# Antibody Fv variants against a DUF2190 family protein

The target is a DUF2190 family protein from Eubacteriales. Its site combines acidic, polar loops with a more hydrophobic patch on nearby strands.

Target sequence: MSKAAFWQRGESLDFTNATTDMIEANTVMTLGSRICVAGTDILPGETGSIHVAGVFAFPKGEGEITAGAEVYFSESDGMITSQAEGGVKAGFAVSGAAADDNKVLVKINA

Starting Fv: VH: QVQLVQSGAEVKKPGASVKVSCKASGYIFIVYYIHWVRQAPGQGLEWMGYIDTFDDKTKYNEKFKGKATMTSDTSASTAYMELSSLRSDDTAVYYCARGTLKRSARMVYWGQGTTVTVSS VL: DIVMTQSPSTLSASVGDRVTITCKASQSIRRALAWYQQKPGKAPKLLISDASKLQSGVPSRFSGSGSGTEFTLTISSLQPDDFATYFCQQLYGRPLTFGQGTKLEIK

This is the structural model for those sequences.
């Protein structure tokens, strides 16, 4: 029988920037099969905070997104889409976004 | 075919202001930062700051706080930099540049530069 | 601010020479360094990122090395097109800073 112990609430996690560039706050990144959002500026080689929960505004590609729709983050385009192919599961749209809107609100990892 | 096209050369008197434009094409404007870099005649490159075109948040090199104001117009896919209270030592070429998607500090795409001359 | 110091300030060389330009950081920047080439009247062109990664379309005679505080740009066999000014840039922290430049002139 496996046991677990409470560690932390986990809405934010520690993350070490292993790249050679500074990670600016609000940068969207992937964590395995999900996304996260940098909570602070994180210097190369340093540890900072990333959000793995919450509602965030993202760039939106073409097309309407309806409220409650499951959405995906396209790493290649840097945008949220309704298409699962080629994207990382992001969460759901908390409100609708018209076809000509350039942003969408997403509750991530929900 | 990412392109950054800047507004033309400007000649100004001390005390005036100037607004340089940087029109972007060939990519989704709000996904990338726009950096501004200046180069005084015969001098090196100085990073002035960037604007996050997604939410218009800016980060300025402290040297240019109060001198430079960076804005953007997403409907025109255009970034702007306004220089106020011009002095003769503001004479320089001003570049806009775009970095890569992941961390926009590697400036792969540059505008052609805008020469601002401040003379009496 | 992280100060980037290049040496030499001016370098005279002939076609076919091997040349080396040095860039020194005032504190460790790990490998967060880029090299740019700039010709008169033109915008800078990115040559190398991450201290040693060659940009697409840049001739293989260009190479970069170093980490921490000392970095070099090497041109293995100088070509006429290579006479230009070269800048290093640190990407470790803010403000981003450039070296003062090295002007490579034909001898």
């Amino acid at each position: 029988m496996s046991k677990a112990a409470f560690w932390q609430r986990g809405e934010s996690l520690d993350f070490t920037n292993a790249t050679t560039d500074m990670i600016e706050a609000n940068t969207v990144m992937t964590l395995g099969s999900r996304i996260c959002v940098a909570g602070t500026d994180i210097l190369p080689g340093e540890t900072g905070s990333i959000h793995v929960a919450g509602v965030f505004a993202f760039p939106k590609g073409e097309g309407e997104i309806t409220a409650g729709a499951e959405v995906y983050f396209s790493e290649s385009d840097g945008m949220i889409t309704s298409q699962a192919e080629g994207g990382v599961k992001a969460g759901f749209a908390v409100s609708g976004a018209a076809a000509d809107d350039n942003k969408v609100l997403v509750k991530i990892n929900a | 075919q990412v392109q950054l096209v800047q507004s033309g050369a400007e000649v100004k008197k001390p005390g005036a202001s100037v607004k340089v434009s940087c029109k972007a094409s060939g990519y989704i404007f709000i996904v990338y930062y726009i950096h501004w870099v200046r180069q005084a005649p015969g001098q090196g490159l100085e990073w002035m700051g960037y604007i996050d075109t997604f939410d218009d948040k800016t980060k300025y090199n402290e040297k240019f706080k109060g001198k430079a104001t960076m804005t953007s117009d997403t409907s025109a896919s255009t970034a702007y930099m306004e220089l106020s209270s011009l002095r003769s030592d503001d004479t320089a070429v001003y570049y806009c540049a775009r970095g890569t998607l992941k961390r926009s500090a590697r400036m792969v795409y540059w505008g052609q530069g805008t020469t601002v001359t401040v003379s009496s | 601010d992280i100060v980037m110091t290049q040496s030499p300030s001016t370098l005279s060389a002939s076609v076919g020479d091997r040349v080396t330009i040095t860039c020194k950081a005032s504190q460790s920047i790990r490998r967060a360094l880029a090299w740019y080439q700039q010709k008169p009247g033109k915008a800078p062109k990115l040559l190398i990122s991450d201290a040693s990664k060659l940009q697409s379309g840049v001739p293989s005679r260009f190479s970069g090395s170093g980490s921490g505080t000392e970095f070099t740009l090497t041109i293995s066999s100088l070509q006429p097109d290579d006479f230009a000014t070269y800048f290093c840039q640190q990407l470790y922290g803010r403000p981003l800073t450039f070296g003062q430049g090295t002007k490579l002139e034909i001898k």

All structures and binding effects here come from computation rather than measurement. Numbering is sequential along each chain; binder residues are marked VH or VL, and unmarked residues belong to the target.

Initially, VH I28, I30, V31 and F54 cover the region around P59, M79 and K103. VH Y33, VH Y50, VH K59 and VL R94 surround E24, while VL D50 meets T20 and VH R106 pairs with D21. Each variant is built on the running best.

## VL R30F and VL L91H

This variant is predicted to bind far more strongly than the start and becomes the running best. VL L91 only grazes the target, whereas histidine rests against T20 and hydrogen-bonds to its backbone and to D21. VL F30 gives up the arginine's hydrogen bond to the P44 backbone. The histidine's polar contacts plausibly explain the gain, although neither change is isolated.

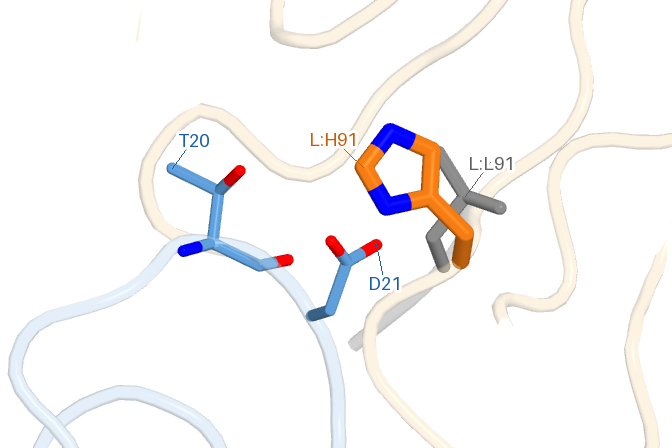
VL L91H, with the old side chain gray, the new one orange, and target T20 and D21 blue. These views use one predicted model apiece and draw its polar contacts as dashes; only those that persist from model to model count as bonds in the text.

## VH F54L and VL R94S

The prediction flags a large drop in affinity. VH F54 normally lies against A57, F58, P59 and K103, while VL R94 forms salt bridges with E24 and D41. No reliable complex emerges, perhaps because aromatic surface and a complementary charge disappear together.

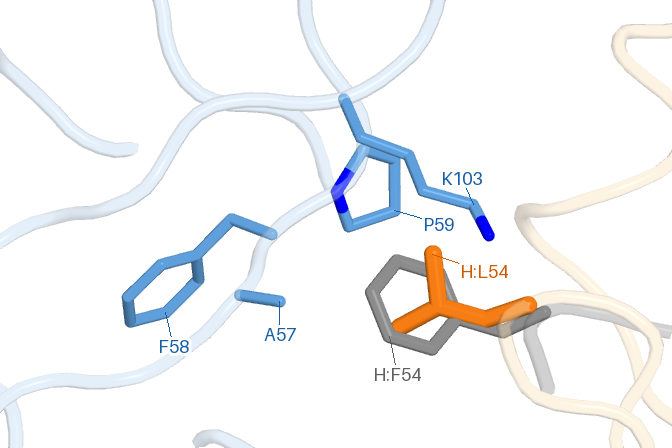
VH F54L beside target A57, F58, P59 and K103.

## VH V31F and VH F54Q

Predicted affinity stands far below that of the running best, and the binding geometry is uncertain. Phenylalanine may crowd the space where VH V31 meets P59 and M79, while polar glutamine probably replaces the VH F54 ring poorly.

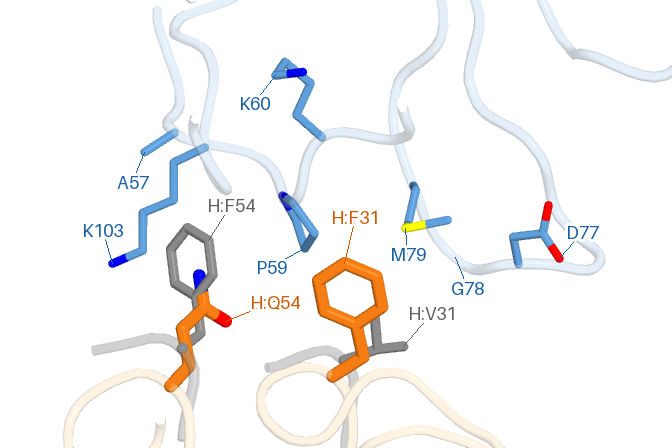
VH V31F and F54Q near target A57, P59, M79 and K103.

## VH F54N and VL F30D

Much weaker binding is expected, with no dependable placement of the Fv. VL F30 only brushes P44, so losing the VH F54 packing seems the likelier cause, though aspartate also adds negative charge near an acidic site.

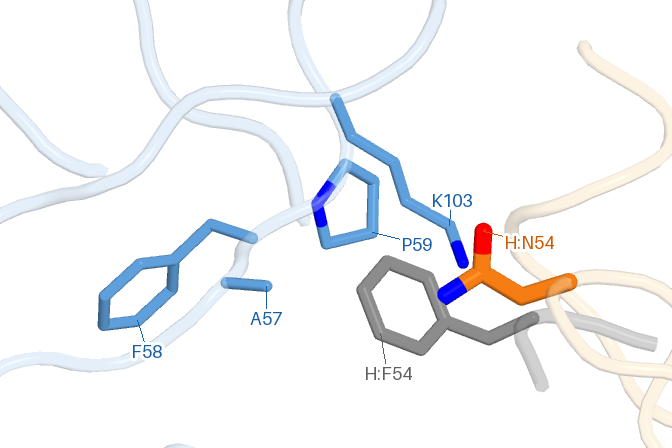
VH F54N with target A57, F58, P59 and K103.

## VL D50W and VL Y92W

Computed affinity is sharply down. In the running best, VL D50 hydrogen-bonds to T20 and VL Y92 lies against L43 and P44. Tryptophan may be too bulky at either position, but the model offers no trustworthy structure to check.

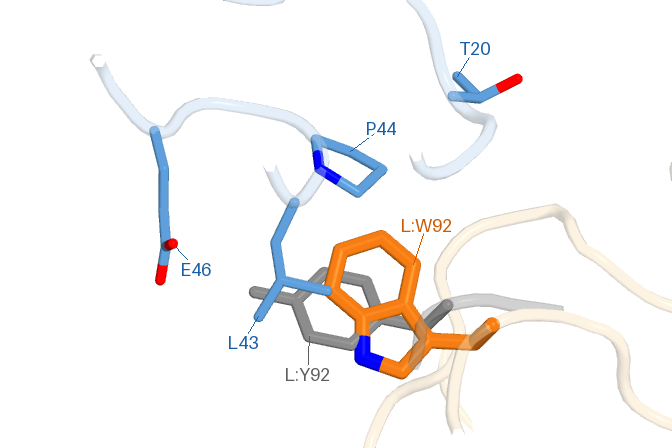
VL Y92W near target T20, L43, P44 and E46.

## VL F30Y and VL H91L

Modelled affinity falls far below the running best. VL Y30 skims P44 just as phenylalanine does, but restoring VL L91 removes the hydrogen bonds to D21 and the T20 backbone. This supports the inference that histidine supplies much of the earlier gain.

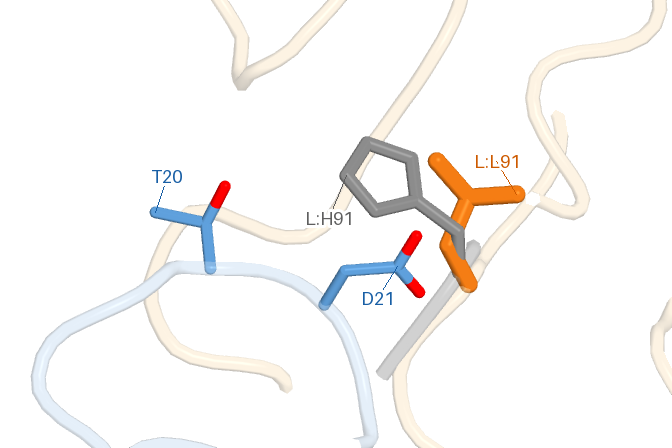
VL H91L beside target T20 and D21.

## VH L101H and VL Y92Q

This variant is expected to bind more weakly. VH L101 touches S76, whereas histidine finds no stable partner. VL Q92 keeps P44 but loses L43, and the D41 salt bridge passes from VL R94 to VH K59. Reduced nonpolar packing may account for the decline.

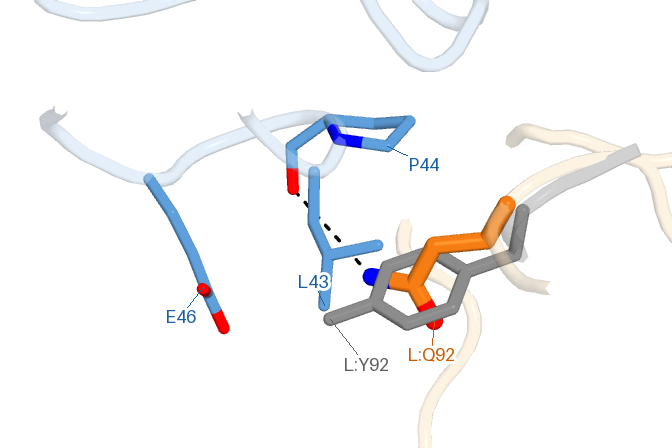
VL Y92Q with target L43, P44 and E46.

## VH R103L and VL R94E

The calculation flags a steep loss of affinity and yields no convincing complex. VH R103 has no persistent contact in the running best, so suspicion falls on VL R94E, which puts a negative charge where arginine pairs with E24 and D41.

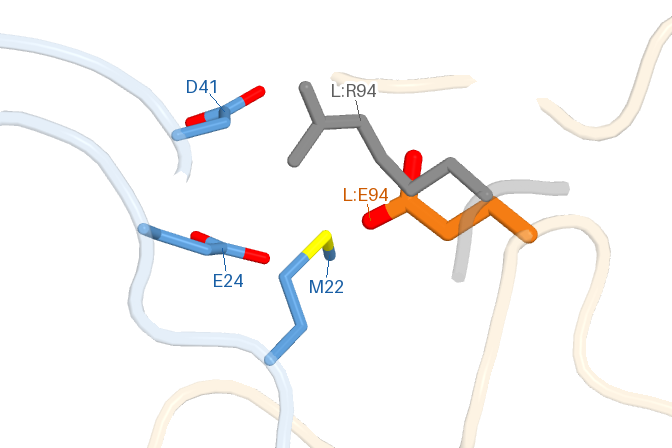
VL R94E beside target M22, E24 and D41.

## VH S104K and VH R106N

Predicted affinity stands above the running best, and both changes carry forward. VH K104 trades the serine's hydrogen bond to D21 for glancing contact with D21 and T27. VH N106 loses the D21 salt bridge, and VL H91 loses its bond to the T20 backbone. These contacts do not explain the improvement.

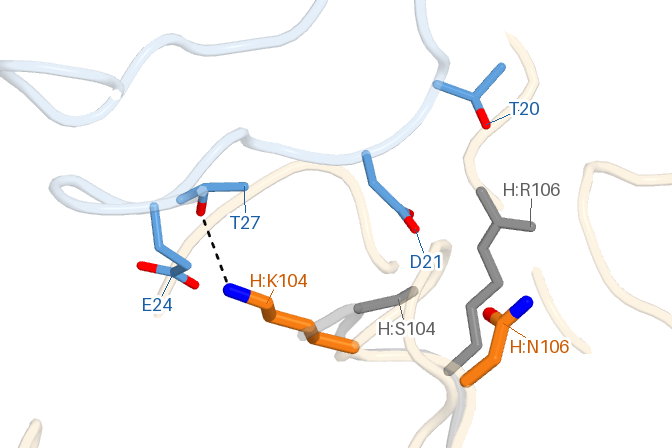
VH S104K and R106N near target T20, D21, E24 and T27.

## VL H91Y and VL Y92F

Binding is predicted to be weaker than in the new running best. VL Y91 scarcely reaches D21, to which histidine hydrogen-bonds, and VL F92 retains P44 but loses L43. The larger ring at VL 91 may be poorly placed for hydrogen bonding, although either change could contribute.

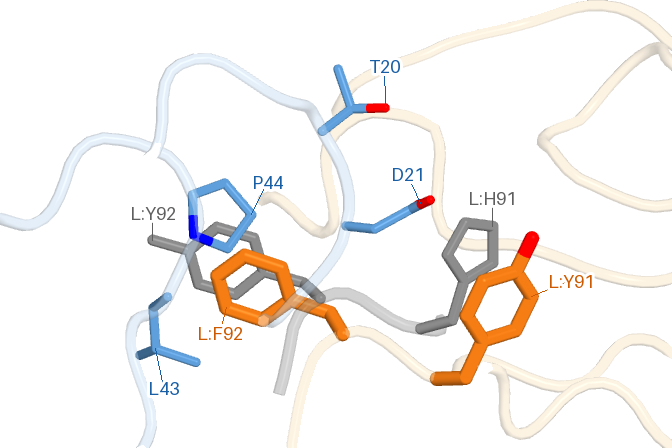
VL H91Y and Y92F with target T20, D21, L43 and P44.

## VH V31N and VL R31E

Computed affinity is down. VH N31 keeps P59 but exchanges M79 packing for a hydrogen bond to the D77 backbone. VL E31 contacts T20 more fully than arginine does. Lost hydrophobic contact, or added negative charge near the acidic loop, may outweigh these gains.

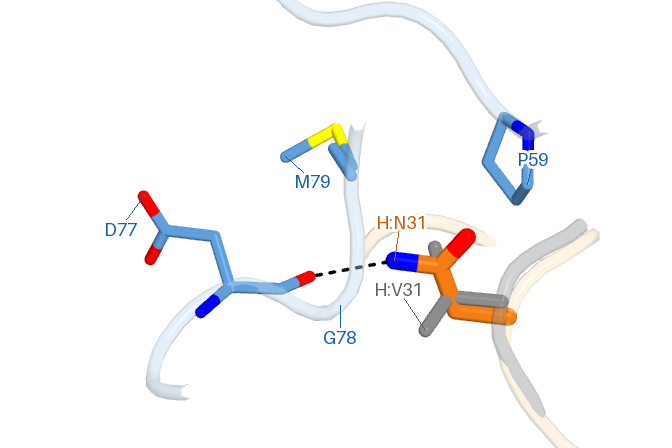
VH V31N beside target P59, D77, G78 and M79.

## VH F54W and VL D50T

Modelled affinity lies far below the running best. VH W54 covers the same residues as phenylalanine, but a hydrogen bond to the N102 backbone replaces the backbone bond with K103. VH I30 and V31 lose P59, and VH L101 loses D77, suggesting that the larger ring displaces its neighbours. VL T50 touches T20 without the aspartate's hydrogen bond, another possible cost.

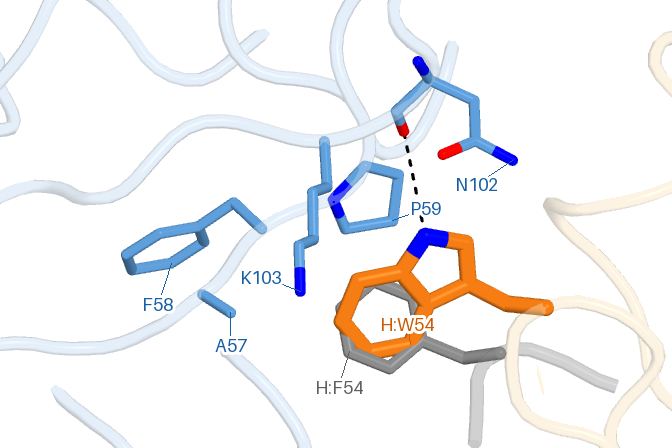
VH F54W with target A57, F58, P59, N102 and K103.

## VH Y50D and VL F30Y

Weaker binding is expected. VH D50 loses the tyrosine's packing and hydrogen bond with E24, which it may also repel. The VL 30 ring shifts from G45 to T20. VL H91 also loses its D21 hydrogen bond, and D41 pairs with VH K59 instead of VL R94, so the cost may be spread across the interface.

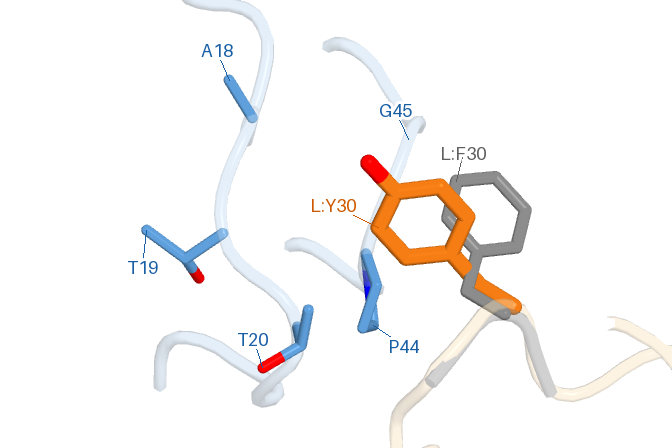
VL F30Y near target T20, P44 and G45.

## VH V31Y and VH K59N

The prediction flags a large fall in affinity, with no settled binding geometry. VH K59 lacks a steady partner in the running best, making crowding by VH Y31 near P59 and M79 the likelier explanation. That reading also fits the VH V31F variant.

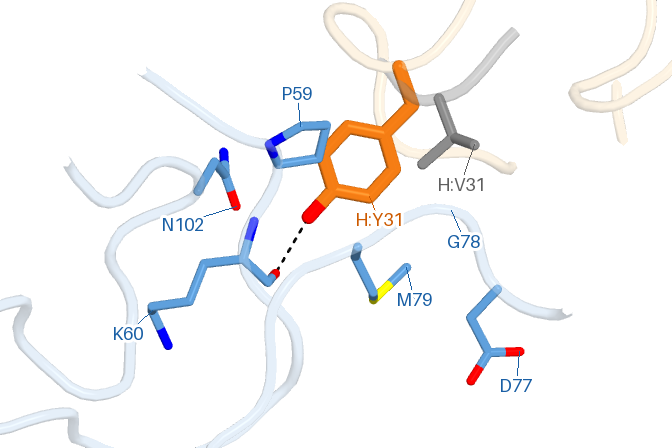
VH V31Y near target P59, D77, M79 and N102.

## VH I28T and VH N106R

Predicted affinity rises above the running best, and both changes are kept. VH T28 preserves the isoleucine's contact with M79. Unlike asparagine, the restored VH R106 hydrogen-bonds to T20 and forms a salt bridge with D21. VH R103 gains T19, and VL H91 regains its bond to the T20 backbone. Firmer engagement of this loop probably helps, hinting that the earlier gain owes more to VH S104K than to VH R106N.

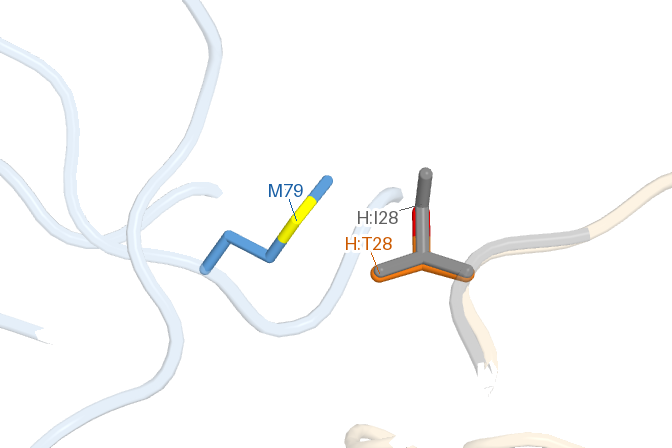
VH I28T beside target M79.

## VL D50Y and VL Y92A

This variant is predicted to bind far more weakly. VL Y50 still touches T20 but loses the hydrogen bond, while VL A92 hardly reaches L43 and P44, which tyrosine covers. Removing the like charge near D21 apparently cannot compensate.

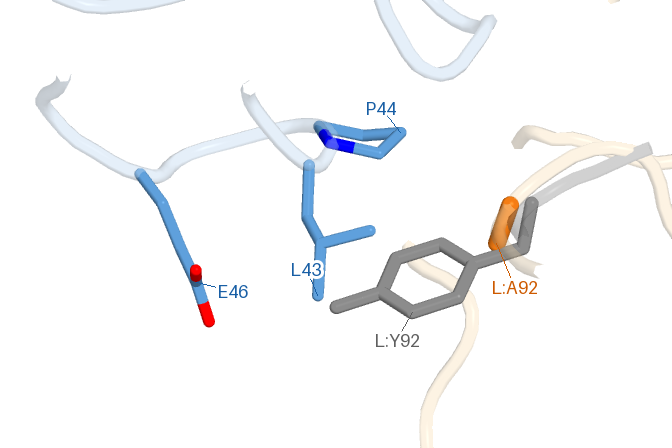
VL Y92A with target L43, P44 and E46.

## VL G93A and VL R94K

Computed affinity moves down. VL A93 grazes M22 and L43 as glycine does, and VL K94 retains the arginine's M22 contact and salt bridges with E24 and D41. Apart from VH R103 losing T19, the contacts offer little explanation. Glycine's flexibility or arginine's geometry may matter.

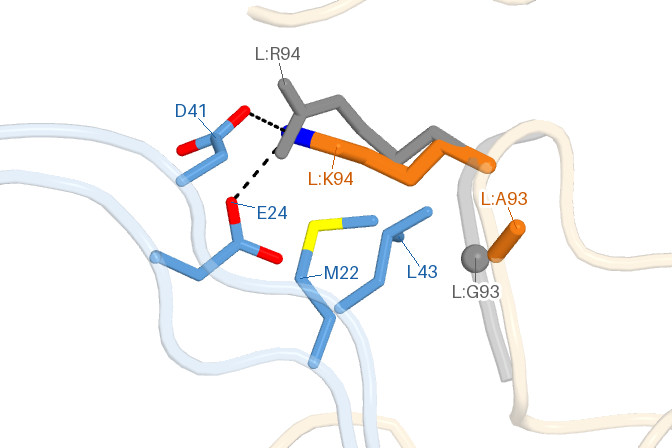
VL G93A and R94K near target M22, E24, D41 and L43.

## VL R31L and VL Y92F

Predicted affinity stands about level with the running best, which is retained. VL L31, like arginine, only brushes T20, and VL F92 keeps L43 and P44, although VL A32 loses T20. The tyrosine hydroxyl appears dispensable here, pointing to VL H91Y as the likelier liability in its earlier pairing with VL Y92F.

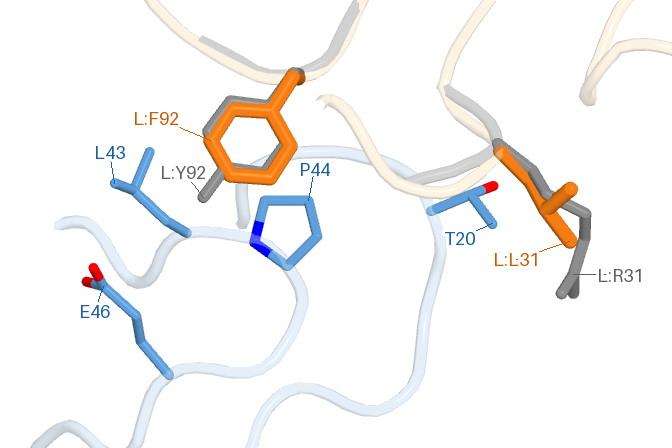
VL R31L and Y92F with target T20, L43, P44 and E46.

## Final design and target preferences

The overall best is the variant formed by VH I28T and N106R. It differs from the start by VH I28T, VH S104K, VL R30F and VL L91H, and is predicted to bind far more strongly, with a confidently modelled interface.

Final Fv: VH: QVQLVQSGAEVKKPGASVKVSCKASGYTFIVYYIHWVRQAPGQGLEWMGYIDTFDDKTKYNEKFKGKATMTSDTSASTAYMELSSLRSDDTAVYYCARGTLKRKARMVYWGQGTTVTVSS VL: DIVMTQSPSTLSASVGDRVTITCKASQSIFRALAWYQQKPGKAPKLLISDASKLQSGVPSRFSGSGSGTEFTLTISSLQPDDFATYFCQQHYGRPLTFGQGTKLEIK

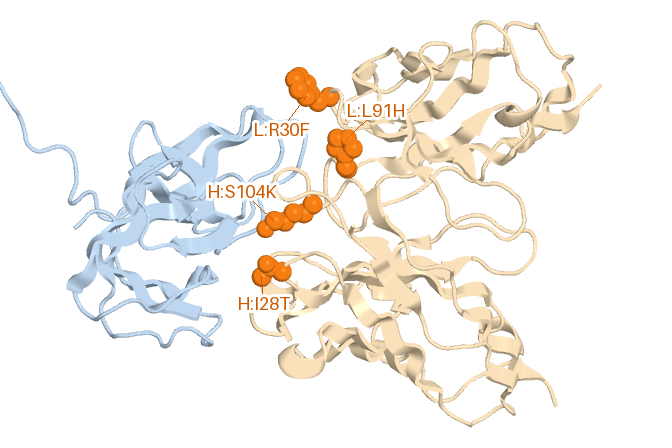
The final complex, with the target pale blue, the binder pale orange and side chains that differ from the start as orange spheres.

Because the changes come in pairs, individual preferences remain inferences. On the patch around P59 and M79, the predictions favor phenylalanine at VH 54 and a compact hydrophobic residue at VH 31, with threonine accommodated at VH 28. Against L43 and P44, they favor tyrosine or phenylalanine at VL 92.

On the acidic loops, they favor hydrogen bonding and positive charge. VL H91, VL D50 and VH R106 engage the T20 and D21 loop, with VH K104 nearby. VH Y50 hydrogen-bonds to E24, and VL R94 spans E24 and D41.

The predictions disfavor variants that replace VH F54, put an aromatic ring at VH 31, remove the hydrogen bonds of VL H91 or VL D50 by substitution, shrink or enlarge the VL 92 side chain substantially, or place acidic residues opposite E24.